Client: What is the target, and where is the site?

Consultant: It is a DUF2946 family protein from Betaproteobacteria. The site combines a hydrophobic patch of helix and strand residues with loops bearing tryptophans and polar side chains.

Client: The target sequence is: MDELVARSLAKWPNVPAVYGWLALDRRGNWRIKGQRISNVALREFIARNYECDSQGRWFFQNGPQRVYVSLAYTPLVVHYDADRLFDQCGRPFGCDTIYQDDEGSVLIAAGGRIALLDDRELARFADQAEPLARITRSEVPLRFGFVPEPKP

The starting binder is: MKLTKKYKDEEIKEYLEEIKEGLKELGLTDEDFAEFSDARIAVLYLIFALPPYVEEIREEFGLTDEQAAELGREMWNIGENIYRQLEQ

Structure prediction before any mutation:
């Protein structure tokens, strides 16, 4: 969280939270009322201030205003750059366990967190010698402690 | 505290011109504005530009925490009313 954001939160503690306006899609794109945000400065600002509360709800902190994020699936979406994984915020992500869900999506767990693999990366798993661990999509939010659609 | 005011078309046009200037200061361009509806531009302003603007006014005019919070709530209410009217 940016220092300026932290100072603003301390000054304006009663600003209502926002729900349903900001979303994260399955390819790691941020979307405002369904429209993808392509502007680099806005994406970087969201990425630096994207956090989770104690109830597993993920949000963008914009000064005193908390903007909760509606998740298409997981709070983190990862892609490969060479042989390393990065989430949609540009942070490195580990790889402890690789799952395939009942819809064919690949999820990667590391450090107690779960991330959806960008579907454009699925070809990397076409030649797997062993089956991936299985997981049911509907169990993922509870198992990894996040809320896909925060509500007031 | 509920939405009670309706804005005339010219007031909405003036508001949209003003908030686009604020969004340009954050790095948005005419290409970004062409990509979004007016309703989405209003949402972008509320989410990204309003808090820094209120903080700028607080510093410039020496507002107290309570005064800045009231300004922020008032500006939010105006923008939300206009957004909802544009959404209809």
């Amino acid at each position: 969280m940016d220092e300026l954001v932290a100072r603003s939160l301390a000054k304006w503690p009663n600003v209502p939270a926002v729900y349903g306006w900001l979303a994260l899609d399955r390819r790691g794109n941020w979307r405002i009322k369904g429209q993808r945000i392509s502007n680099v400065a806005l994406r970087e600002f969201i990425a630096r201030n994207y956090e989770c509360d104690s109830q597993g709800r993920w949000f963008f902190q914009n000064g005193p205003q908390r903007v909760y994020v509606s998740l298409a699936y997981t709070p983190l979406v990862v892609h490969y750059d060479a042989d390393r994984l990065f989430d949609q915020c540009g942070r490195p992500f580990g790889c402890d366990t690789i799952y395939q869900d009942d819809e064919g999506s690949v999820l990667i767990a590391a450090g107690g967190r779960i991330a959806l693999l960008d579907d454009r990366e699925l070809a990397r798993f076409a030649d797997q010698a062993e089956p991936l661990a299985r997981i049911t999509r509907s169990e993922v939010p509870l198992r990894f402690g996040f809320v896909p659609e925060p509500k007031p | 505290m509920k939405l009670t005011k309706k804005y005339k078309d010219e007031e909405i046009k003036e508001y949209l011109e003003e908030i686009k200037e604020g969004l340009k200061e954050l790095g948005l361009t005419d290409e970004d504005f062409a990509e979004f509806s007016d309703a989405r531009i209003a949402v972008l302003y509320l989410i990204f530009a309003l808090p820094p603007y209120v903080e700028e006014i607080r510093e410039e005019f020496g507002l107290t925490d309570e005064q800045a919070a009231e300004l922020g709530r008032e500006m939010w209410n105006i923008g939300e009313n206009i957004y909802r009217q544009l959404e209809q």

What kind of evidence do we have?

Consultant: Every structure and outcome here is a computed prediction, with nothing measured in a lab. Each round changes the best binder so far, the parent, and is compared with it.

Client: What does E87D do to binding?

Consultant: Binder E87, in helix 4, only grazes target K33. The change is predicted to impair binding. The variant cannot be placed reliably, and so faint a contact hardly explains why.

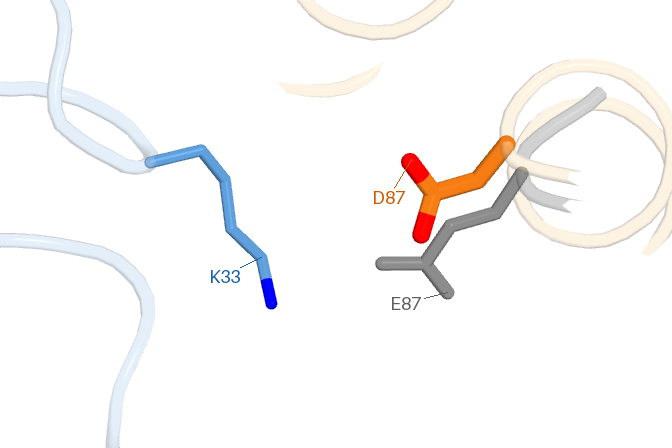
E87D beside target K33, with the old side chain gray, the new one orange and target residues blue. Each close-up shows one of several predicted models, with close polar atoms joined by dashes; the discussion ignores those that don't recur across predictions.

Client: What's the verdict on P51L with W76Y?

Consultant: Binder P51, in helix 3, rests against target N62 and P64, while W76, in helix 4, lies against target V18, W21 and Q65. Unfavorable: much weaker predicted binding. No dependable pose emerges. Either change could spoil a close fit, and their effects can't be separated.

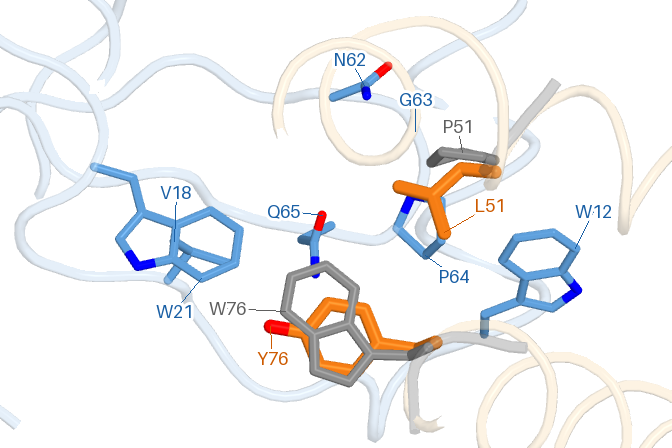
P51L and W76Y laid onto the parent's pose, near target W12, V18, W21, N62, P64 and Q65.

Client: How would you sum up Y53E?

Consultant: Binder Y53, in helix 3, has no lasting target contact. A predicted decline. The pose becomes uncertain, for reasons the contacts don't reveal.

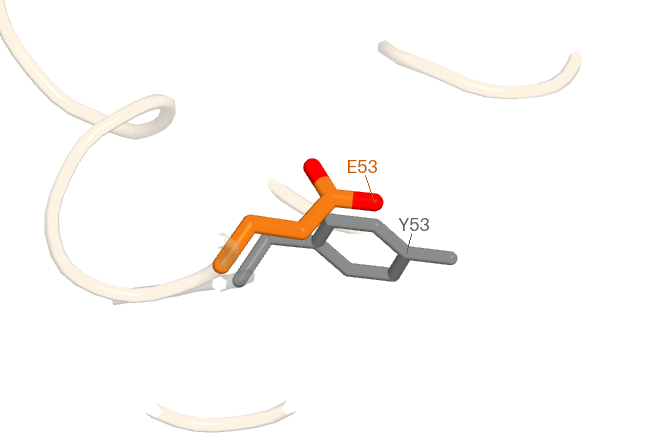
Y53E, with no target residue close enough to draw.

Client: What does I19A do?

Consultant: Binder I19, in helix 1, makes no regular contact with the target. The change is predicted to enhance binding and is kept. A19 makes none either, but the pose shifts. Binder R40 gains hydrogen bonds to the backbone of target I32, Q35 and R36, while binder G27 loses its bond to target N39 and binder F36 leaves target I32 and Q35. The smaller side chain may let the helices settle differently.

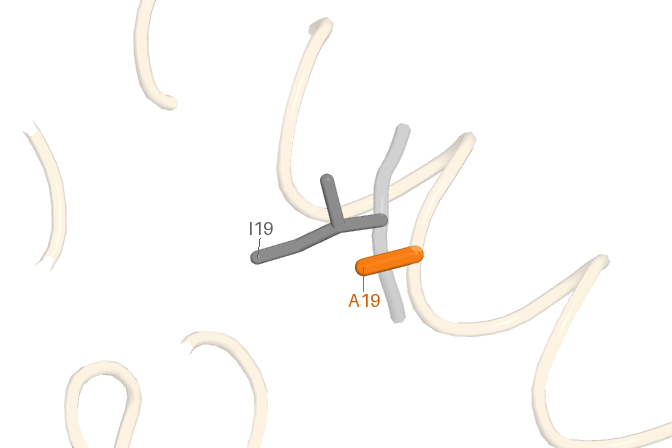
I19A, with no target residue near enough to show.

Client: And the verdict on A34K?

Consultant: Binder A34, in helix 2, has no consistent target partner. Unfavorable: far weaker predicted binding. The placement is unreliable, and the contacts offer no explanation.

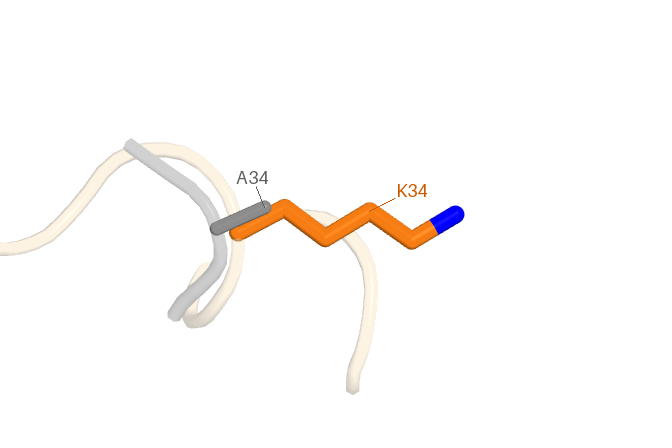
A34K, with no target residue in drawing range.

Client: What is the consequence of E55K?

Consultant: Binder E55, in helix 3, brushes target W12 in this parent and formed a salt bridge with target K11 at the start. A large predicted decline. No clear pose results. Reversing the charge plausibly makes it repel K11.

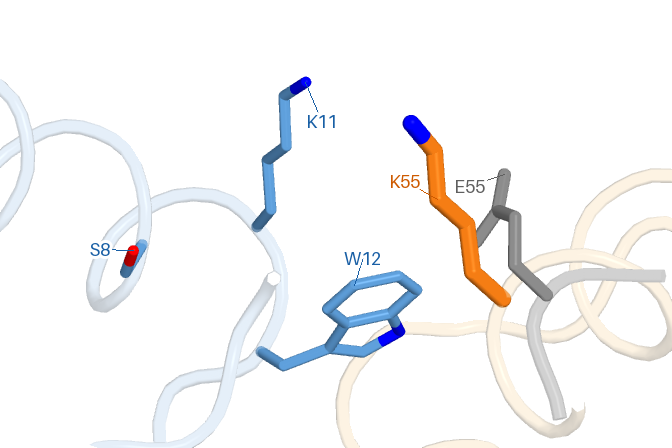
E55K near target S8, K11 and W12.

Client: How does E80L affect binding?

Consultant: Binder E80, in helix 4, lies against target W21. The change is predicted to impair binding severely, leaving the pose uncertain. Leucine might seem a natural partner for tryptophan, but this spot may need a polar group.

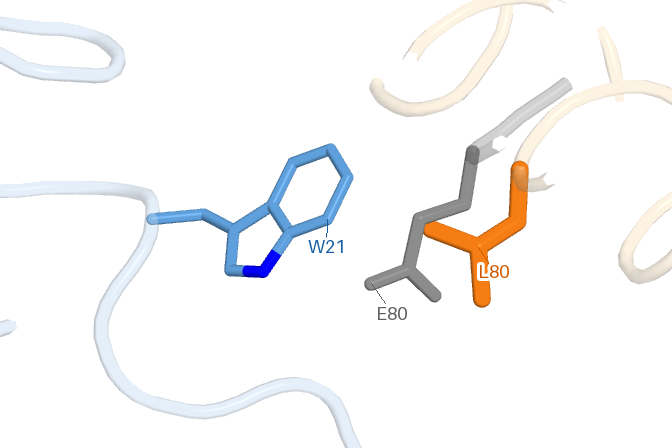
E80L beside target W21.

Client: What's the verdict on P51T?

Consultant: Binder P51 now sits against target N62 and Q65. Unfavorable: weaker predicted binding. T51 touches target N62 and P64 and hydrogen-bonds to target Q65, and binder R58 meets target K11. However, binder R40 loses its bonds to the backbone of target I32 and Q35. Proline's compact, rigid ring may position the helix better, which a new hydrogen bond needn't offset.

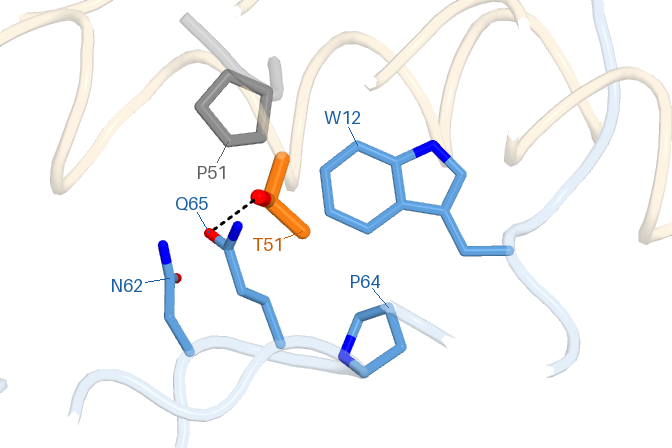
P51T among target W12, N62, P64 and Q65.

Client: How would you sum up E55M?

Consultant: Binder E55 still just skims target W12. A steep predicted decline, with no trustworthy pose. Methionine is neutral, so repulsion alone can't account for this position. Losing the negative charge probably matters too.

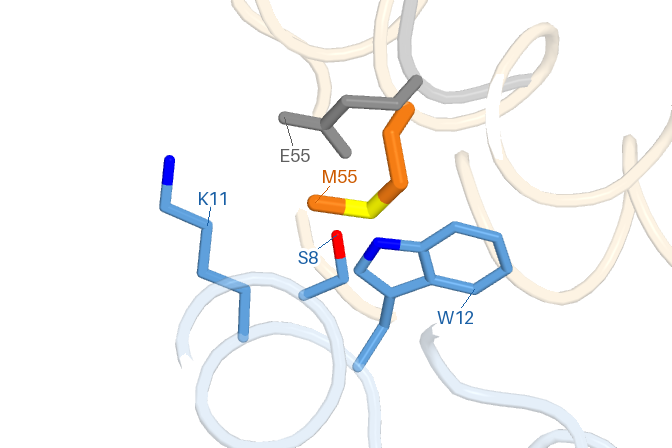
E55M laid onto the parent's pose, near target S8, K11 and W12.

Client: What does L28I do?

Consultant: Binder L28, in a loop, nestles against target N39 and L42. The change is predicted to impair binding greatly. The variant finds no convincing placement. Isoleucine is the same size but branches nearer the backbone, which may not suit this spot.

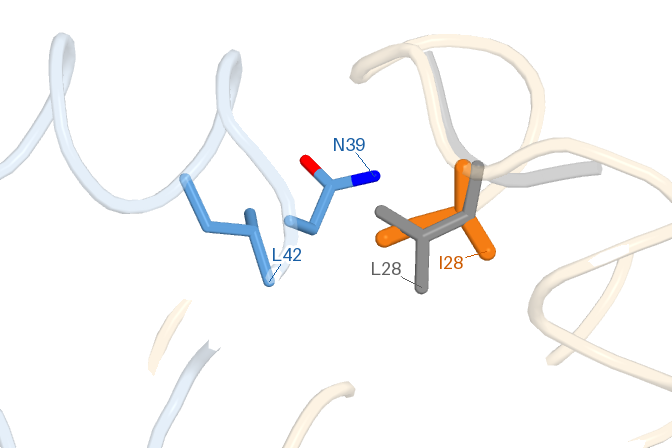
L28I beside target N39 and L42.

Client: Your verdict on V43A?

Consultant: Binder V43, in helix 3, presses against target W21 and I32. Favorable: stronger predicted binding, so it joins I19A in the parent. A43 touches both only lightly, while binder I47 gains contact with target F60. Less bulk probably lets the helix seat better on the hydrophobic patch.

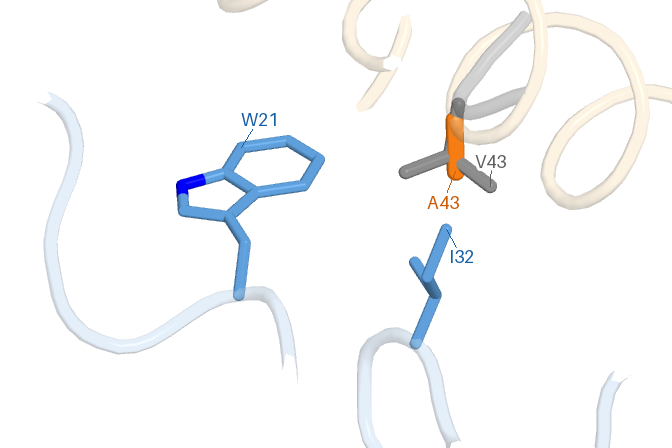
V43A beside target W21 and I32.

Client: What comes of E80L on this parent?

Consultant: Binder E80 still rests on target W21. Again, a large predicted decline. The pose is once more unresolved, suggesting that the preference for glutamate holds whether binder position 43 is valine or alanine.

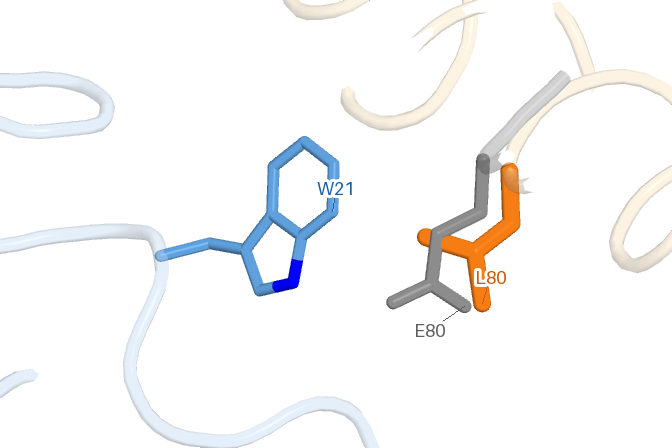
E80L next to target W21.

Client: What do R40Q and Y45F do together?

Consultant: Both are in helix 3. Binder R40 hydrogen-bonds to the backbone of target I32, Q35 and R36, and also touches and bonds to Q35 itself. Binder Y45 has no stable target contact. The pair is predicted to enhance binding and is carried forward. Q40 keeps just the bond to Q35, F45 stays off the interface, and binder R73 gains a bond to target N14's backbone. This round alone can't apportion the credit.

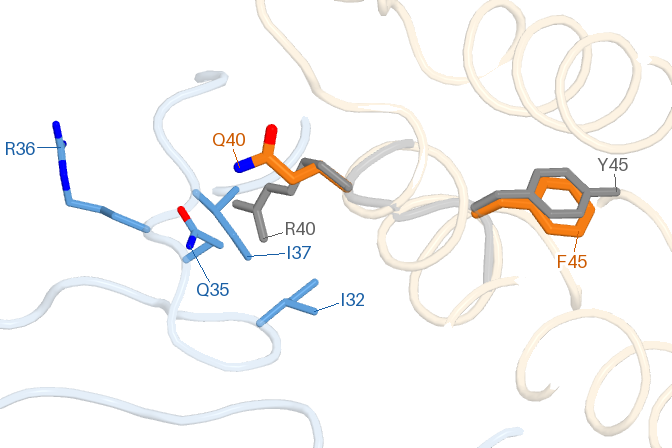
R40Q and Y45F, with target I32, Q35, R36 and I37.

Client: What's the verdict on E55F?

Consultant: In this parent, binder E55 forms a salt bridge with target K11. Unfavorable: much weaker predicted binding. F55 and binder R58 lean on target W12, and binder P51 reaches target P64, but the salt bridge and binder R73's bond to target N14 disappear. Lysine, methionine and phenylalanine all remove the acid, which points to charge as the requirement.

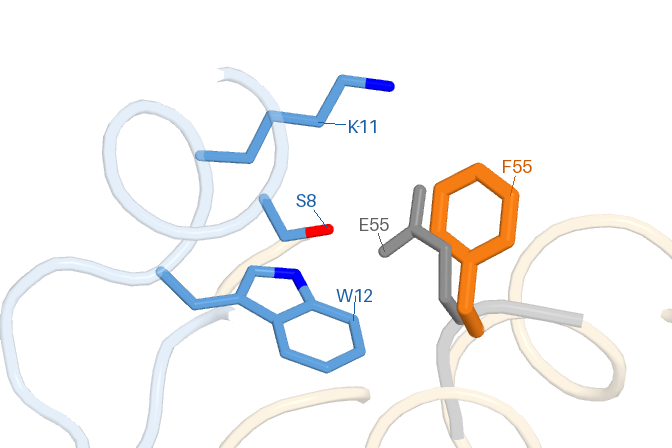
E55F near target S8, K11 and W12.

Client: And the consequence of D65Q?

Consultant: Binder D65, in helix 4, sits against target K11. A sharp predicted decline. The glutamine keeps that contact and hydrogen-bonds to K11's backbone, but binder P51 trades target Q65 for P64, and binder R73 loses its bond to target N14. Negative charge near K11 again seems worth more than an added contact.

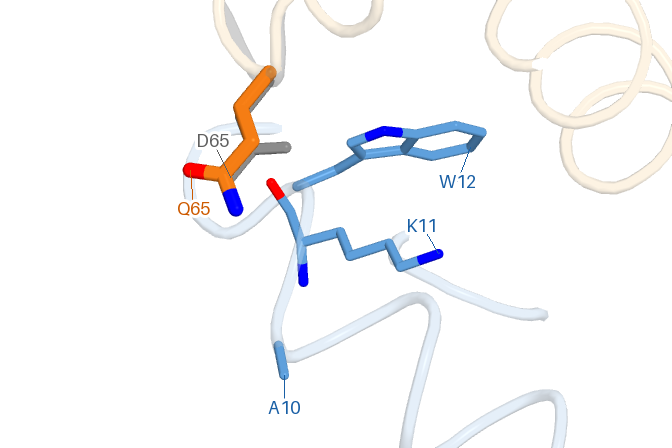
D65Q near target A10, K11 and W12.

Client: What does Q40R do?

Consultant: Binder Q40 hydrogen-bonds to target Q35. Restoring arginine is predicted to enhance binding, and the change is kept. R40 lies along Q35 and bonds to the backbone of target Q35 and R36, while binder L46's backbone gains a bond to target Q65. Arginine's reach and hydrogen-bond donors likely suit those backbone carbonyls.

Only Y45F now separates this design from the parent made by V43A, so that change appears to have driven the earlier pair's gain, perhaps through packing within the binder.

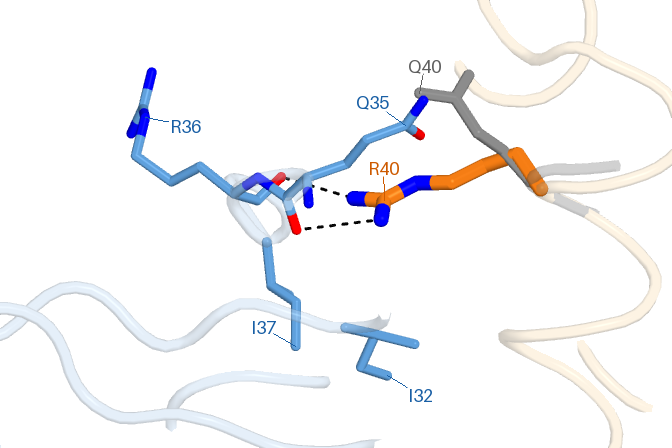
Q40R beside target I32, Q35, R36 and I37.

Client: What's the verdict on R58F with R73N?

Consultant: Binder R58, in helix 3, grazes target W12. Binder R73, in helix 4, bonds to target N14's backbone and lies against P16. Unfavorable: far weaker predicted binding. F58 meets target K11, and N73 keeps P16 but lacks the bond, perhaps being too short. Binder L46, A68 and E80 also lose their links to target Q65, W12 and W21, respectively. Neither change can be blamed alone.

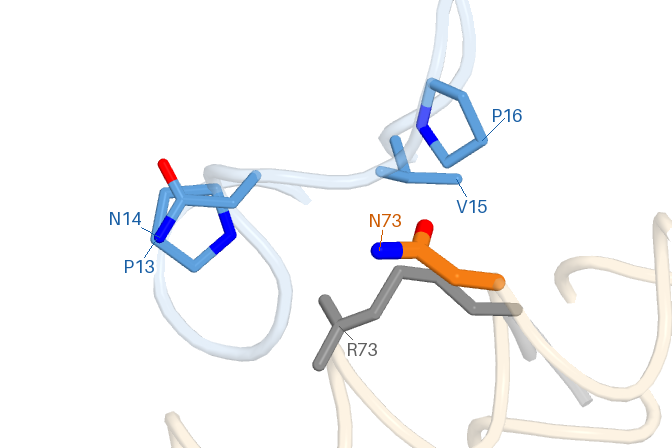
R73N near target P13, N14, V15 and P16.

Client: Which design is best overall?

Consultant: The one carrying I19A, V43A and Y45F, with R40 restored. It is predicted to bind far better than the start, with a confidently modelled interface.

Its sequence is: MKLTKKYKDEEIKEYLEEAKEGLKELGLTDEDFAEFSDARIAALFLIFALPPYVEEIREEFGLTDEQAAELGREMWNIGENIYRQLEQ

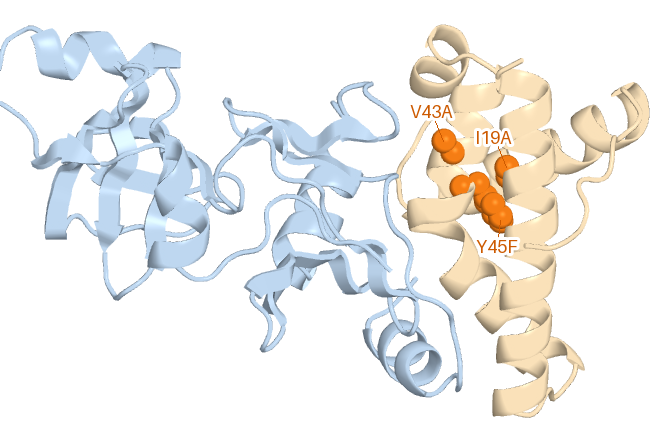
The final complex, with the target pale blue, the binder pale orange and side chains that differ from the start as orange spheres.

Client: So what does this target want from a binder?

Consultant: The predictions favor a hydrophobic center on helix 3. Binder F48 covers target I32, I37, L42, F45, I46 and F60, and binder I47 meets target W21, I32 and F60. Both use their backbones to hydrogen-bond to target N62. Binder L46, W76 and Y83 gather around target W21, while binder V54, A68 and A69 meet target W12. Of these, only W76 is varied, and in a pair, so their roles rest mainly on modelled contacts.

Around that center, the predictions favor a small residue at binder position 43, proline at 51, leucine at 28 and glutamate at 80. They favor acids at binder 55 and 65 near target K11, and arginine at binder 40, and possibly 73, to reach the target's backbone. Away from the interface, binder A19 and F45 appear to help indirectly.

They argue against removing those acids, trading polar edge residues for hydrophobic ones just to add contact, or assuming that a conservative or noncontacting change is harmless.